The target is a putative bacterial pterin-4-alpha-carbinolamine dehydratase: MGKVQPLSRSEVDDALKGMKDWRLENDSLKAVFTFKDFKNAFDFMRKVAQIAEEMNHHPAWSNVYNKVTFALYTHDAGNKVSEKDVALARRVSGLLQAS

The starting binder is a nanobody (VHH): QWQLVESGGGLVQAGGSLRLSCTASGRTISKYLMGWYRQTAGNEREWVAYIDDDGDTDYADSVKGRFTISRDNAKNTVYLQMNSLKPEDTAVYYCAAAKAGVISLIKNGRPSSWGQGTPVTVSS

Folding the sequences together gives this model.
Amino acid sequence: MGKVQPLSRSEVDDALKGMKDWRLENDSLKAVFTFKDFKNAFDFMRKVAQIAEEMNHHPAWSNVYNKVTFALYTHDAGNKVSEKDVALARRVSGLLQAS
Amino acid sequence: QWQLVESGGGLVQAGGSLRLSCTASGRTISKYLMGWYRQTAGNEREWVAYIDDDGDTDYADSVKGRFTISRDNAKNTVYLQMNSLKPEDTAVYYCAAAKAGVISLIKNGRPSSWGQGTPVTVSS
């Protein structure tokens, strides 16, 4: 059974240069997104859930009314940031771009 | 893609007023959250105001009571009415568009589209 390698601090810092919504805090990628209301927040969460299932990588997250809070880390990487977390963060931010 | 074009900037005396306009082409603004930012030399862009697709607005504390954002979807235009101008309001003003309903994008300096900017100078 293979283990997931955590990213080094410099690897995380490099990834974050292209991810302005995210920061490294307490060995997790953190973000808070604010929506106009609960319906918009929940619609966003439904789309994130689909991505999480597709990647087989699920976020630690919470929702209070119009805010969705993320903490991304990988259990099999010693609860630290791995490539899976960076990939999920990029996909999540991508949902928020107008297209 | 679409373009946002600001106009209405210029030189004005402290205490005066200006109205900025931002006209969009390529898409309609009706389904977008629209906003204004400003930038002084050597600093990051600072959020000023937004108006959501349903007309809900918010303002930075530094401009509350003096600035009013509005939209005219029929003209595909967003306005910023700036009253009681102060020298500290001197900046390049940028129009911005973000996905409707996502307030953090507009407030956190991450809109989908920016205009070219219109300079405003408020002399003392």

Numbering is sequential along each chain, with no antibody scheme. Every structure and binding effect here, however plausible, is computed rather than measured.

The target site comprises a strand (Phe33, Thr34), the following loop (Phe35, Lys36), helical Asn40 and Lys47, a loop bearing Lys20 and Asp21, and a helix end (Leu95, Leu96) leading into the tail (Gln97, Ala98, Ser99). In the starting complex, binder CDR3 residues Gly101, Ile103 and Ser104 pair backbone to backbone with target Lys36 and Thr34. The binder's CDR2 aspartates 52, 53 and 54 form salt bridges with target Lys36, and its Arg110 does the same with target Asp21.

## Variant 1: positions 98 and 112

Carrying alanine 98 to glycine and serine 112 to aspartate, both in CDR3, the nanobody is predicted to bind more strongly than the starting design. It becomes the reference, the best design so far, on which new variants are built.

Binder Ser112 only grazes target Gln97 and Ala98, whereas Asp112 rests against both and hydrogen bonds to the backbone of target Ala98 and Ser99. Binder Gly98 brushes the tail, where alanine had no steady contact, and binder Lys99 gains packing there. A closer fit to the tail may explain the gain, though neither substitution can be credited alone.

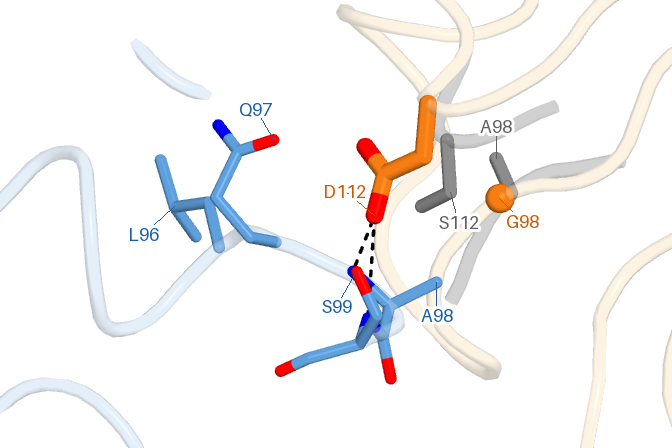
Serine 112 to aspartate and alanine 98 to glycine, with old side chains gray, new ones orange and target Leu96 through Ser99 blue. Dashes in these pictures mark polar contacts in a single prediction; the description keeps to bonds found in a majority of the models.

## Variant 2: positions 32 and 106

Tyrosine 32 to arginine with isoleucine 106 to methionine is a predicted gain for binding, and both enter the reference.

In CDR1, Arg32 lies against target Ala98 as the tyrosine did, while CDR3 position 106 has no steady target contact before or after. Binder Lys99 picks up a hydrogen bond to the backbone of target Leu95, also seen in the starting design. The substituted residues' own contacts do not explain the improvement.

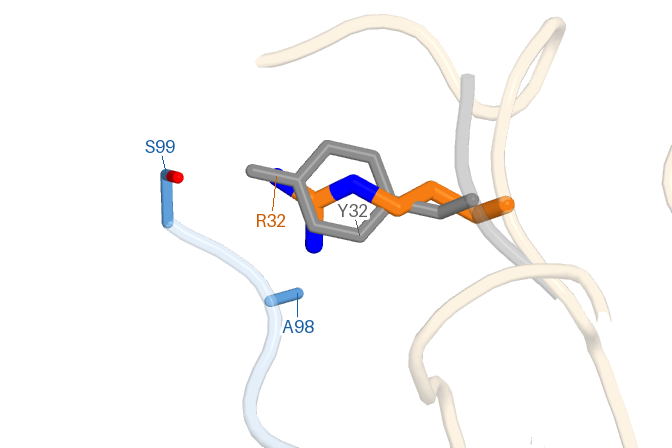
Tyrosine 32 to arginine beside target Ala98 and Ser99.

## Variant 3: position 102

Predicted binding with valine 102 to isoleucine worsens sharply, so valine stays.

Both side chains sit against target Phe35 and Leu96. However, binder Lys99 loses its packing with target Leu96 and Gln97, and binder Asp112 loses its hydrogen bond to target Ala98. This hydrophobic spot seems so snug that an extra methylene disturbs the neighboring contacts.

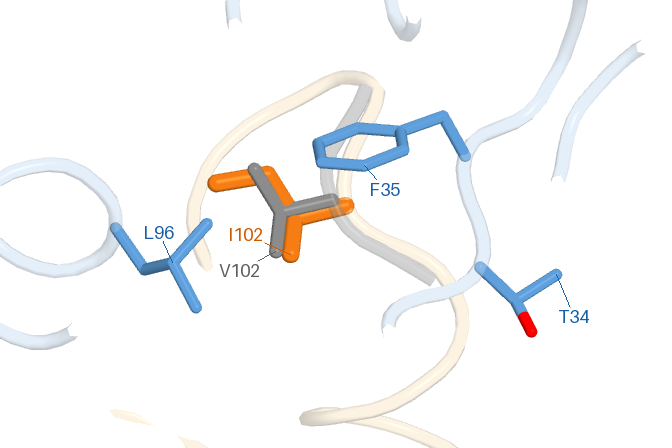
Valine 102 to isoleucine with target Thr34, Phe35 and Leu96.

## Variant 4: position 32

Carrying the reversal of arginine 32 to tyrosine, the nanobody is expected to bind about as well as the reference, which keeps arginine.

Tyr32 still contacts target Ala98 and adds a hydrogen bond to the backbone of target Ser99, while binder Lys99 loses its bond to target Leu95. Either residue seems acceptable here. That hints that Met106 contributed to the gain in variant 2, although no contact shows how.

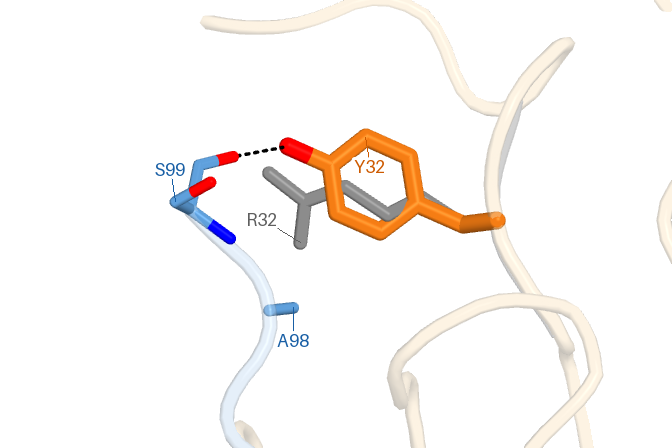
Arginine 32 to tyrosine beside target Ala98 and Ser99.

## Variant 5: position 104

Serine 104 to aspartate is a large loss for predicted binding and is not kept.

Ser104 fits against target Phe33 and Thr34 and, beyond the backbone pairing, hydrogen bonds through its side chain to the Thr34 backbone. The variant cannot be placed on the target with confidence. Aspartate lacks the hydroxyl donor and brings a charge, probably a poor trade so close to a strand.

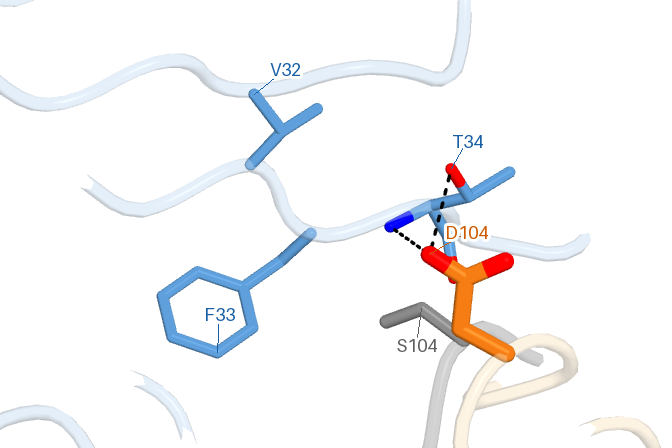
Serine 104 to aspartate with target Val32, Phe33 and Thr34.

## Variant 6: position 27

Modelled binding with arginine 27 to glutamine holds, and the reference is unchanged.

Arg27, in CDR1, hydrogen bonds to the backbone of target Ser99, which glutamine hardly reaches. A bond to the last residue of a chain may be worth little, since such ends are often mobile and well hydrated.

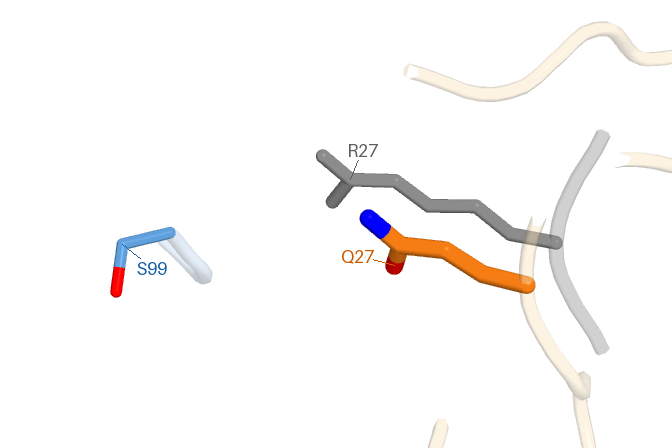
Arginine 27 to glutamine near target Ser99.

## Variant 7: position 103

With isoleucine 103 changed to aspartate, the nanobody is predicted to be a far weaker binder than the reference, so isoleucine stays.

Ile103 pairs with the backbone of target Thr34 and lies across Thr34, Phe35 and Lys36. No reliable complex emerges with aspartate. A negative charge near target Lys36 might look attractive, but it apparently cannot replace a bulky nonpolar side chain that favors an extended backbone.

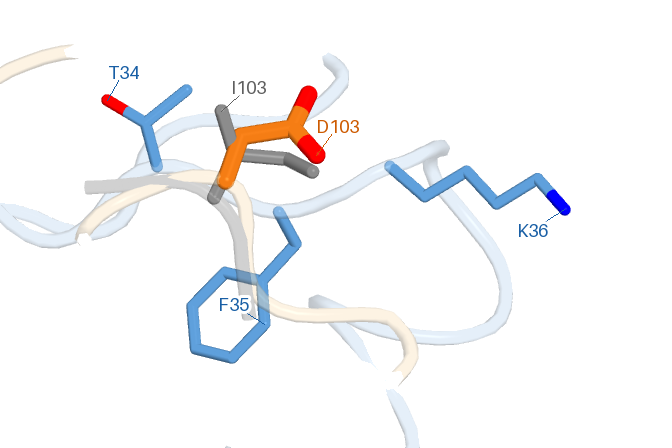
Isoleucine 103 to aspartate with target Thr34, Phe35 and Lys36.

## Variant 8: positions 56 and 103

Aspartate 56 to glutamate with isoleucine 103 to serine is a heavy loss for computed binding, and neither is kept.

Binder Asp56, in CDR2, only skims target Lys36, while Ile103 is central to the strand contact. The variant's placement is too uncertain to read new contacts. Given variant 7, losing isoleucine is the likelier cause, though glutamate is not tested separately.

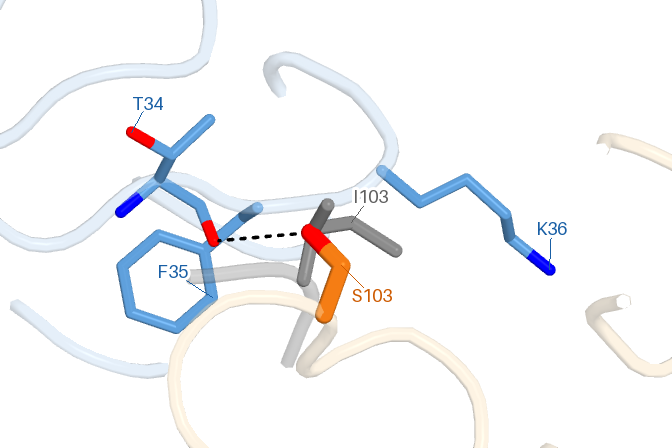
Isoleucine 103 to serine with target Thr34, Phe35 and Lys36.

## Variant 9: position 101

Binding with glycine 101 to tyrosine is predicted to worsen, so glycine remains.

Tyr101 keeps the backbone hydrogen bond to target Lys36 and adds packing against target Asn40. Elsewhere, binder Asp52 stops packing against Lys36, and binder Lys99 trades its bond to target Leu95 and its packing with Leu96 for a bond to the Leu96 backbone. Accommodating the ring seems to cost more than the new contact returns.

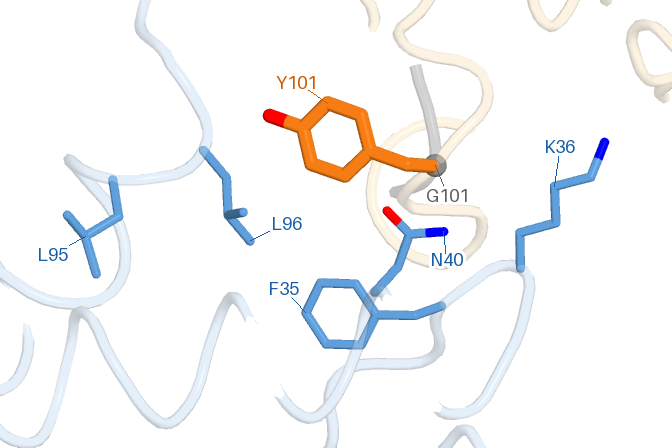
Glycine 101 to tyrosine among target Phe35, Lys36, Asn40, Leu95 and Leu96.

## Variant 10: positions 52 and 100

Carrying aspartate 52 to arginine and alanine 100 to tyrosine, the nanobody is expected to bind far more weakly than the reference. Both are dropped.

Binder Asp52 packs and forms a salt bridge with target Lys36, while binder Ala100 just touches target Asn40. The variant has no dependable binding geometry. Arginine could repel Lys36 and tyrosine could crowd the CDR3 interface, but the effects cannot be separated.

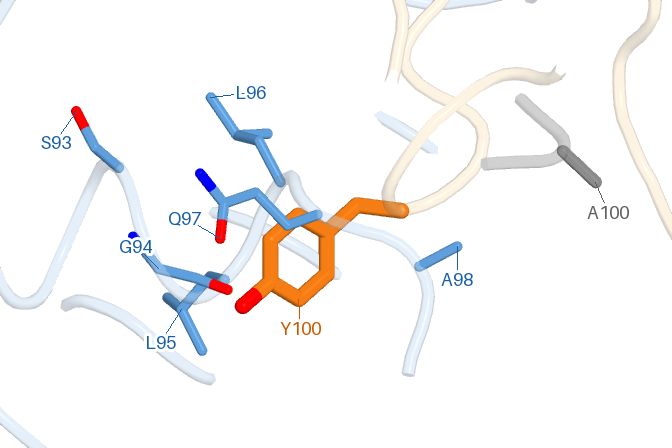
Alanine 100 to tyrosine, with the variant laid onto the reference's pose, near target Ser93 through Ala98.

## Variant 11: position 104

Serine 104 to valine is a major predicted loss for binding, and serine stays.

Val104 preserves the packing with target Phe33 and Thr34 and the backbone pairing, but cannot make serine's side-chain hydrogen bond. Binder Lys99 also loses packing with target Leu96 and Gln97. With so much else intact, the missing hydroxyl is a good suspect, though valine's branched shape may contribute.

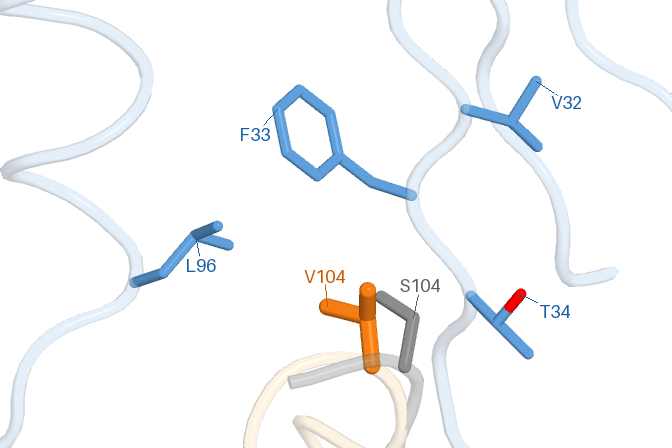
Serine 104 to valine with target Val32, Phe33, Thr34 and Leu96.

## Variant 12: positions 98 and 101

Computed binding with glycine 98 to leucine and glycine 101 to tyrosine worsens greatly, so both glycines remain.

In the reference, binder Gly98 brushes target Ala98 and binder Gly101 bonds to the backbone of target Lys36. The variant yields no trustworthy pose. Tyr101 alone was less damaging, which suggests that leucine adds to the harm, perhaps by crowding the base of CDR3.

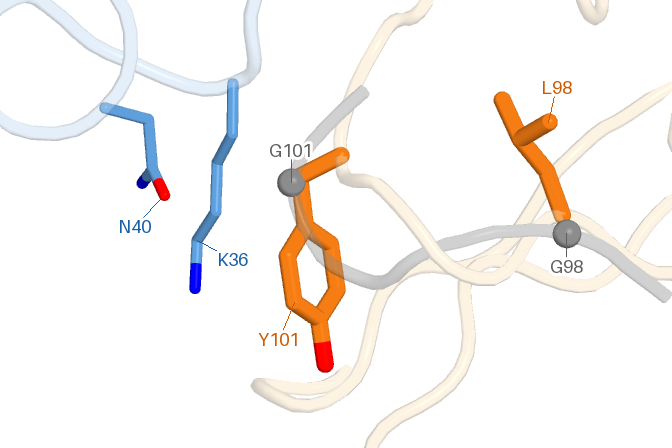
Glycine 101 to tyrosine and glycine 98 to leucine, with target Lys36 and Asn40.

## Variant 13: positions 104 and 105

With serine 104 to leucine and leucine 105 to tyrosine, the nanobody is modelled as a much weaker binder than the reference, and neither is retained.

Binder Leu105 lies against target Phe33 and Leu96, next to where Ser104 bonds to target Thr34. The new side chains cannot be located reliably. Losing serine could be enough to explain the result, so this says little about tyrosine itself.

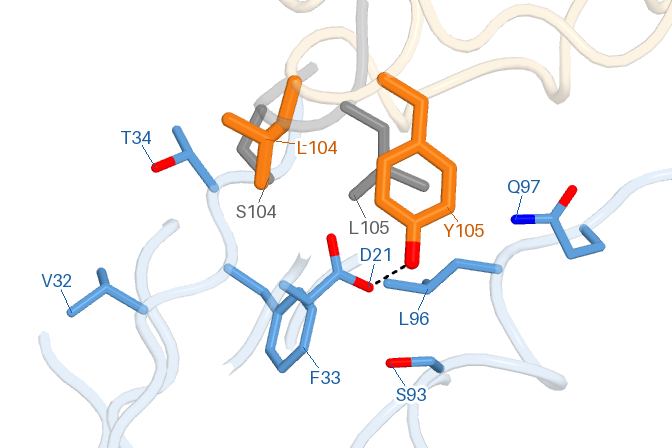
Leucine 105 to tyrosine and serine 104 to leucine, with target residues including Asp21, Phe33, Thr34 and Leu96.

## Variant 14: position 99

Lysine 99 to glutamate is a large loss for modelled binding, so lysine stays.

Binder Lys99 sits near the like charge of target Lys47, so reversing it might seem helpful. But it also bonds to the backbone of target Leu95 and runs along Leu96, Gln97 and Ala98. Glutamate makes no steady contact and the pose shifts, with binder Asp52, Ser104 and Arg110 losing packing against target Lys36, Thr34 and Lys20, respectively. Lysine's contacts apparently outweigh any repulsion.

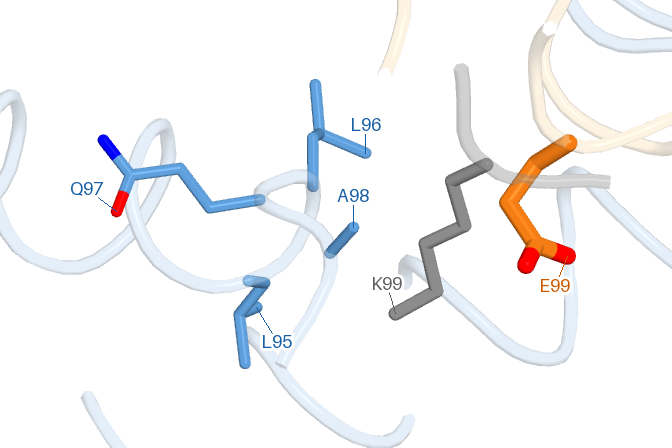
Lysine 99 to glutamate beside target Leu95 through Ala98.

## Variant 15: position 104

Predicted binding with serine 104 to glutamine falls steeply, and the reference stands.

No convincing complex remains to compare with serine's contacts at target Phe33 and Thr34. Glutamine can donate hydrogen bonds, but its amide sits farther from the backbone. The position seems to need serine's short reach as well as its polarity.

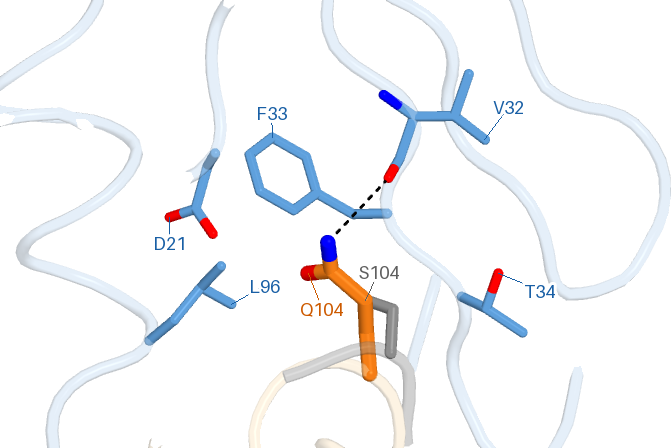
Serine 104 to glutamine with target Asp21, Val32, Phe33, Thr34 and Leu96.

## Variant 16: position 105

Carrying leucine 105 to glutamine, the nanobody is predicted to bind more strongly, and it becomes the new reference.

Gln105 gives up leucine's packing with target Phe33, keeps contact with target Leu96 and adds a hydrogen bond to target Asp21. The position appears to straddle the edge of the hydrophobic patch, where glutamine's methylenes can pack while its amide finds a polar partner.

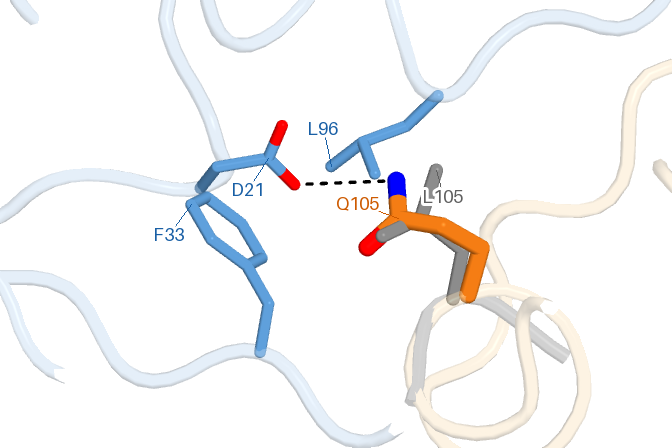
Leucine 105 to glutamine among target Asp21, Phe33 and Leu96.

## Variant 17: position 102

Valine 102 to serine is a severe loss for predicted binding and is discarded.

Valine nestles against target Phe35 and Leu96, whereas the serine variant has no well-defined placement. A small polar side chain probably leaves that nonpolar surface poorly covered. Together with the isoleucine result, this suggests that both size and hydrophobicity matter.

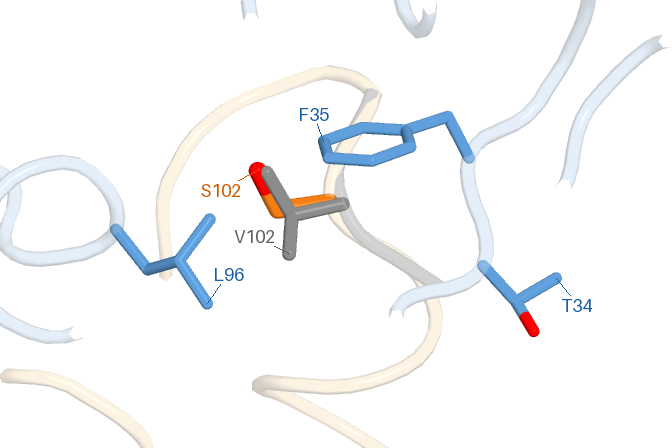
Valine 102 to serine with target Thr34, Phe35 and Leu96.

## Variant 18: positions 32 and 105

Binding with arginine 32 to tyrosine and glutamine 105 to isoleucine is expected to worsen, so neither is adopted.

Binder position 32 still contacts target Ala98. Ile105 keeps the packing with target Leu96 but loses the hydrogen bond to target Asp21, and new packing between binder Lys99 and target Leu95 does not compensate. Since Tyr32 was roughly neutral in variant 4, the change at 105 is the likelier cause.

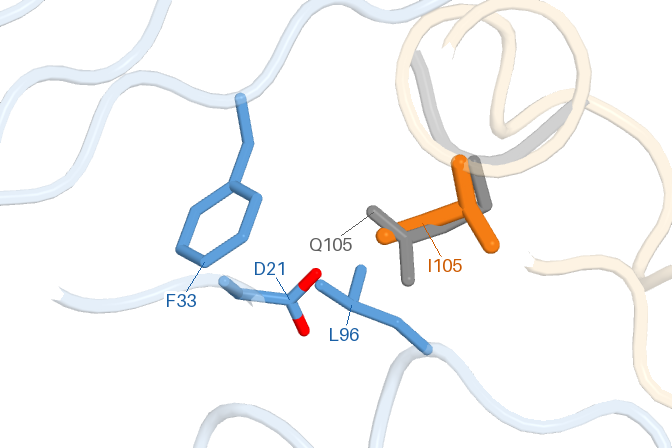
Glutamine 105 to isoleucine among target Asp21, Phe33 and Leu96.

## What this target wants from a binder

The best design overall is variant 16, predicted to bind far better than the starting nanobody: QWQLVESGGGLVQAGGSLRLSCTASGRTISKRLMGWYRQTAGNEREWVAYIDDDGDTDYADSVKGRFTISRDNAKNTVYLQMNSLKPEDTAVYYCAAGKAGVISQMKNGRPDSWGQGTPVTVSS

It carries tyrosine 32 to arginine, alanine 98 to glycine, leucine 105 to glutamine, isoleucine 106 to methionine and serine 112 to aspartate.

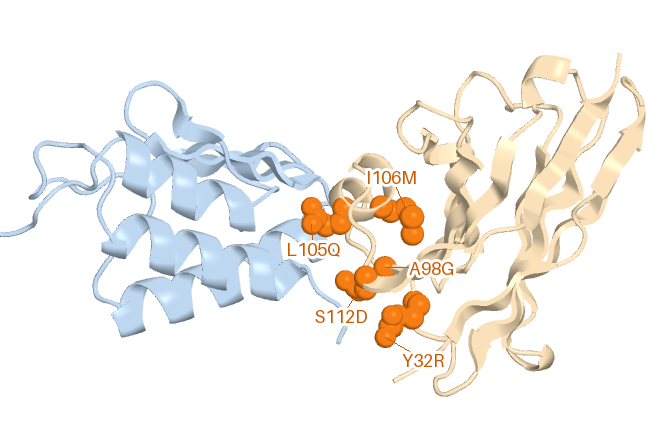
The final complex, with the target pale blue, the binder pale orange and side chains that differ from the start as orange spheres.

The predictions favor a CDR3 that pairs with the target backbone at Thr34 and Lys36 and has closely fitted side chains: glycine at 101, compact hydrophobic valine at 102, nonpolar isoleucine at 103 and serine's small hydroxyl at 104. At 105 they prefer glutamine, which reaches target Asp21 while still touching Leu96.

Around that core, they favor binder Lys99 along the target's helix end and tail, supported by the Gly98 and Asp112 pair. The best design also retains an acidic CDR2 around target Lys36 and binder Arg110 against target Asp21, though neither feature is tested alone. Binder positions 27 and 32 tolerate the alternatives tried.

The predictions argue against added bulk at binder positions 101 and 102, small polar or acidic residues in place of the hydrophobic pair at 102 and 103, replacing Ser104, and reversing the charge of Lys99 merely because a like charge lies nearby.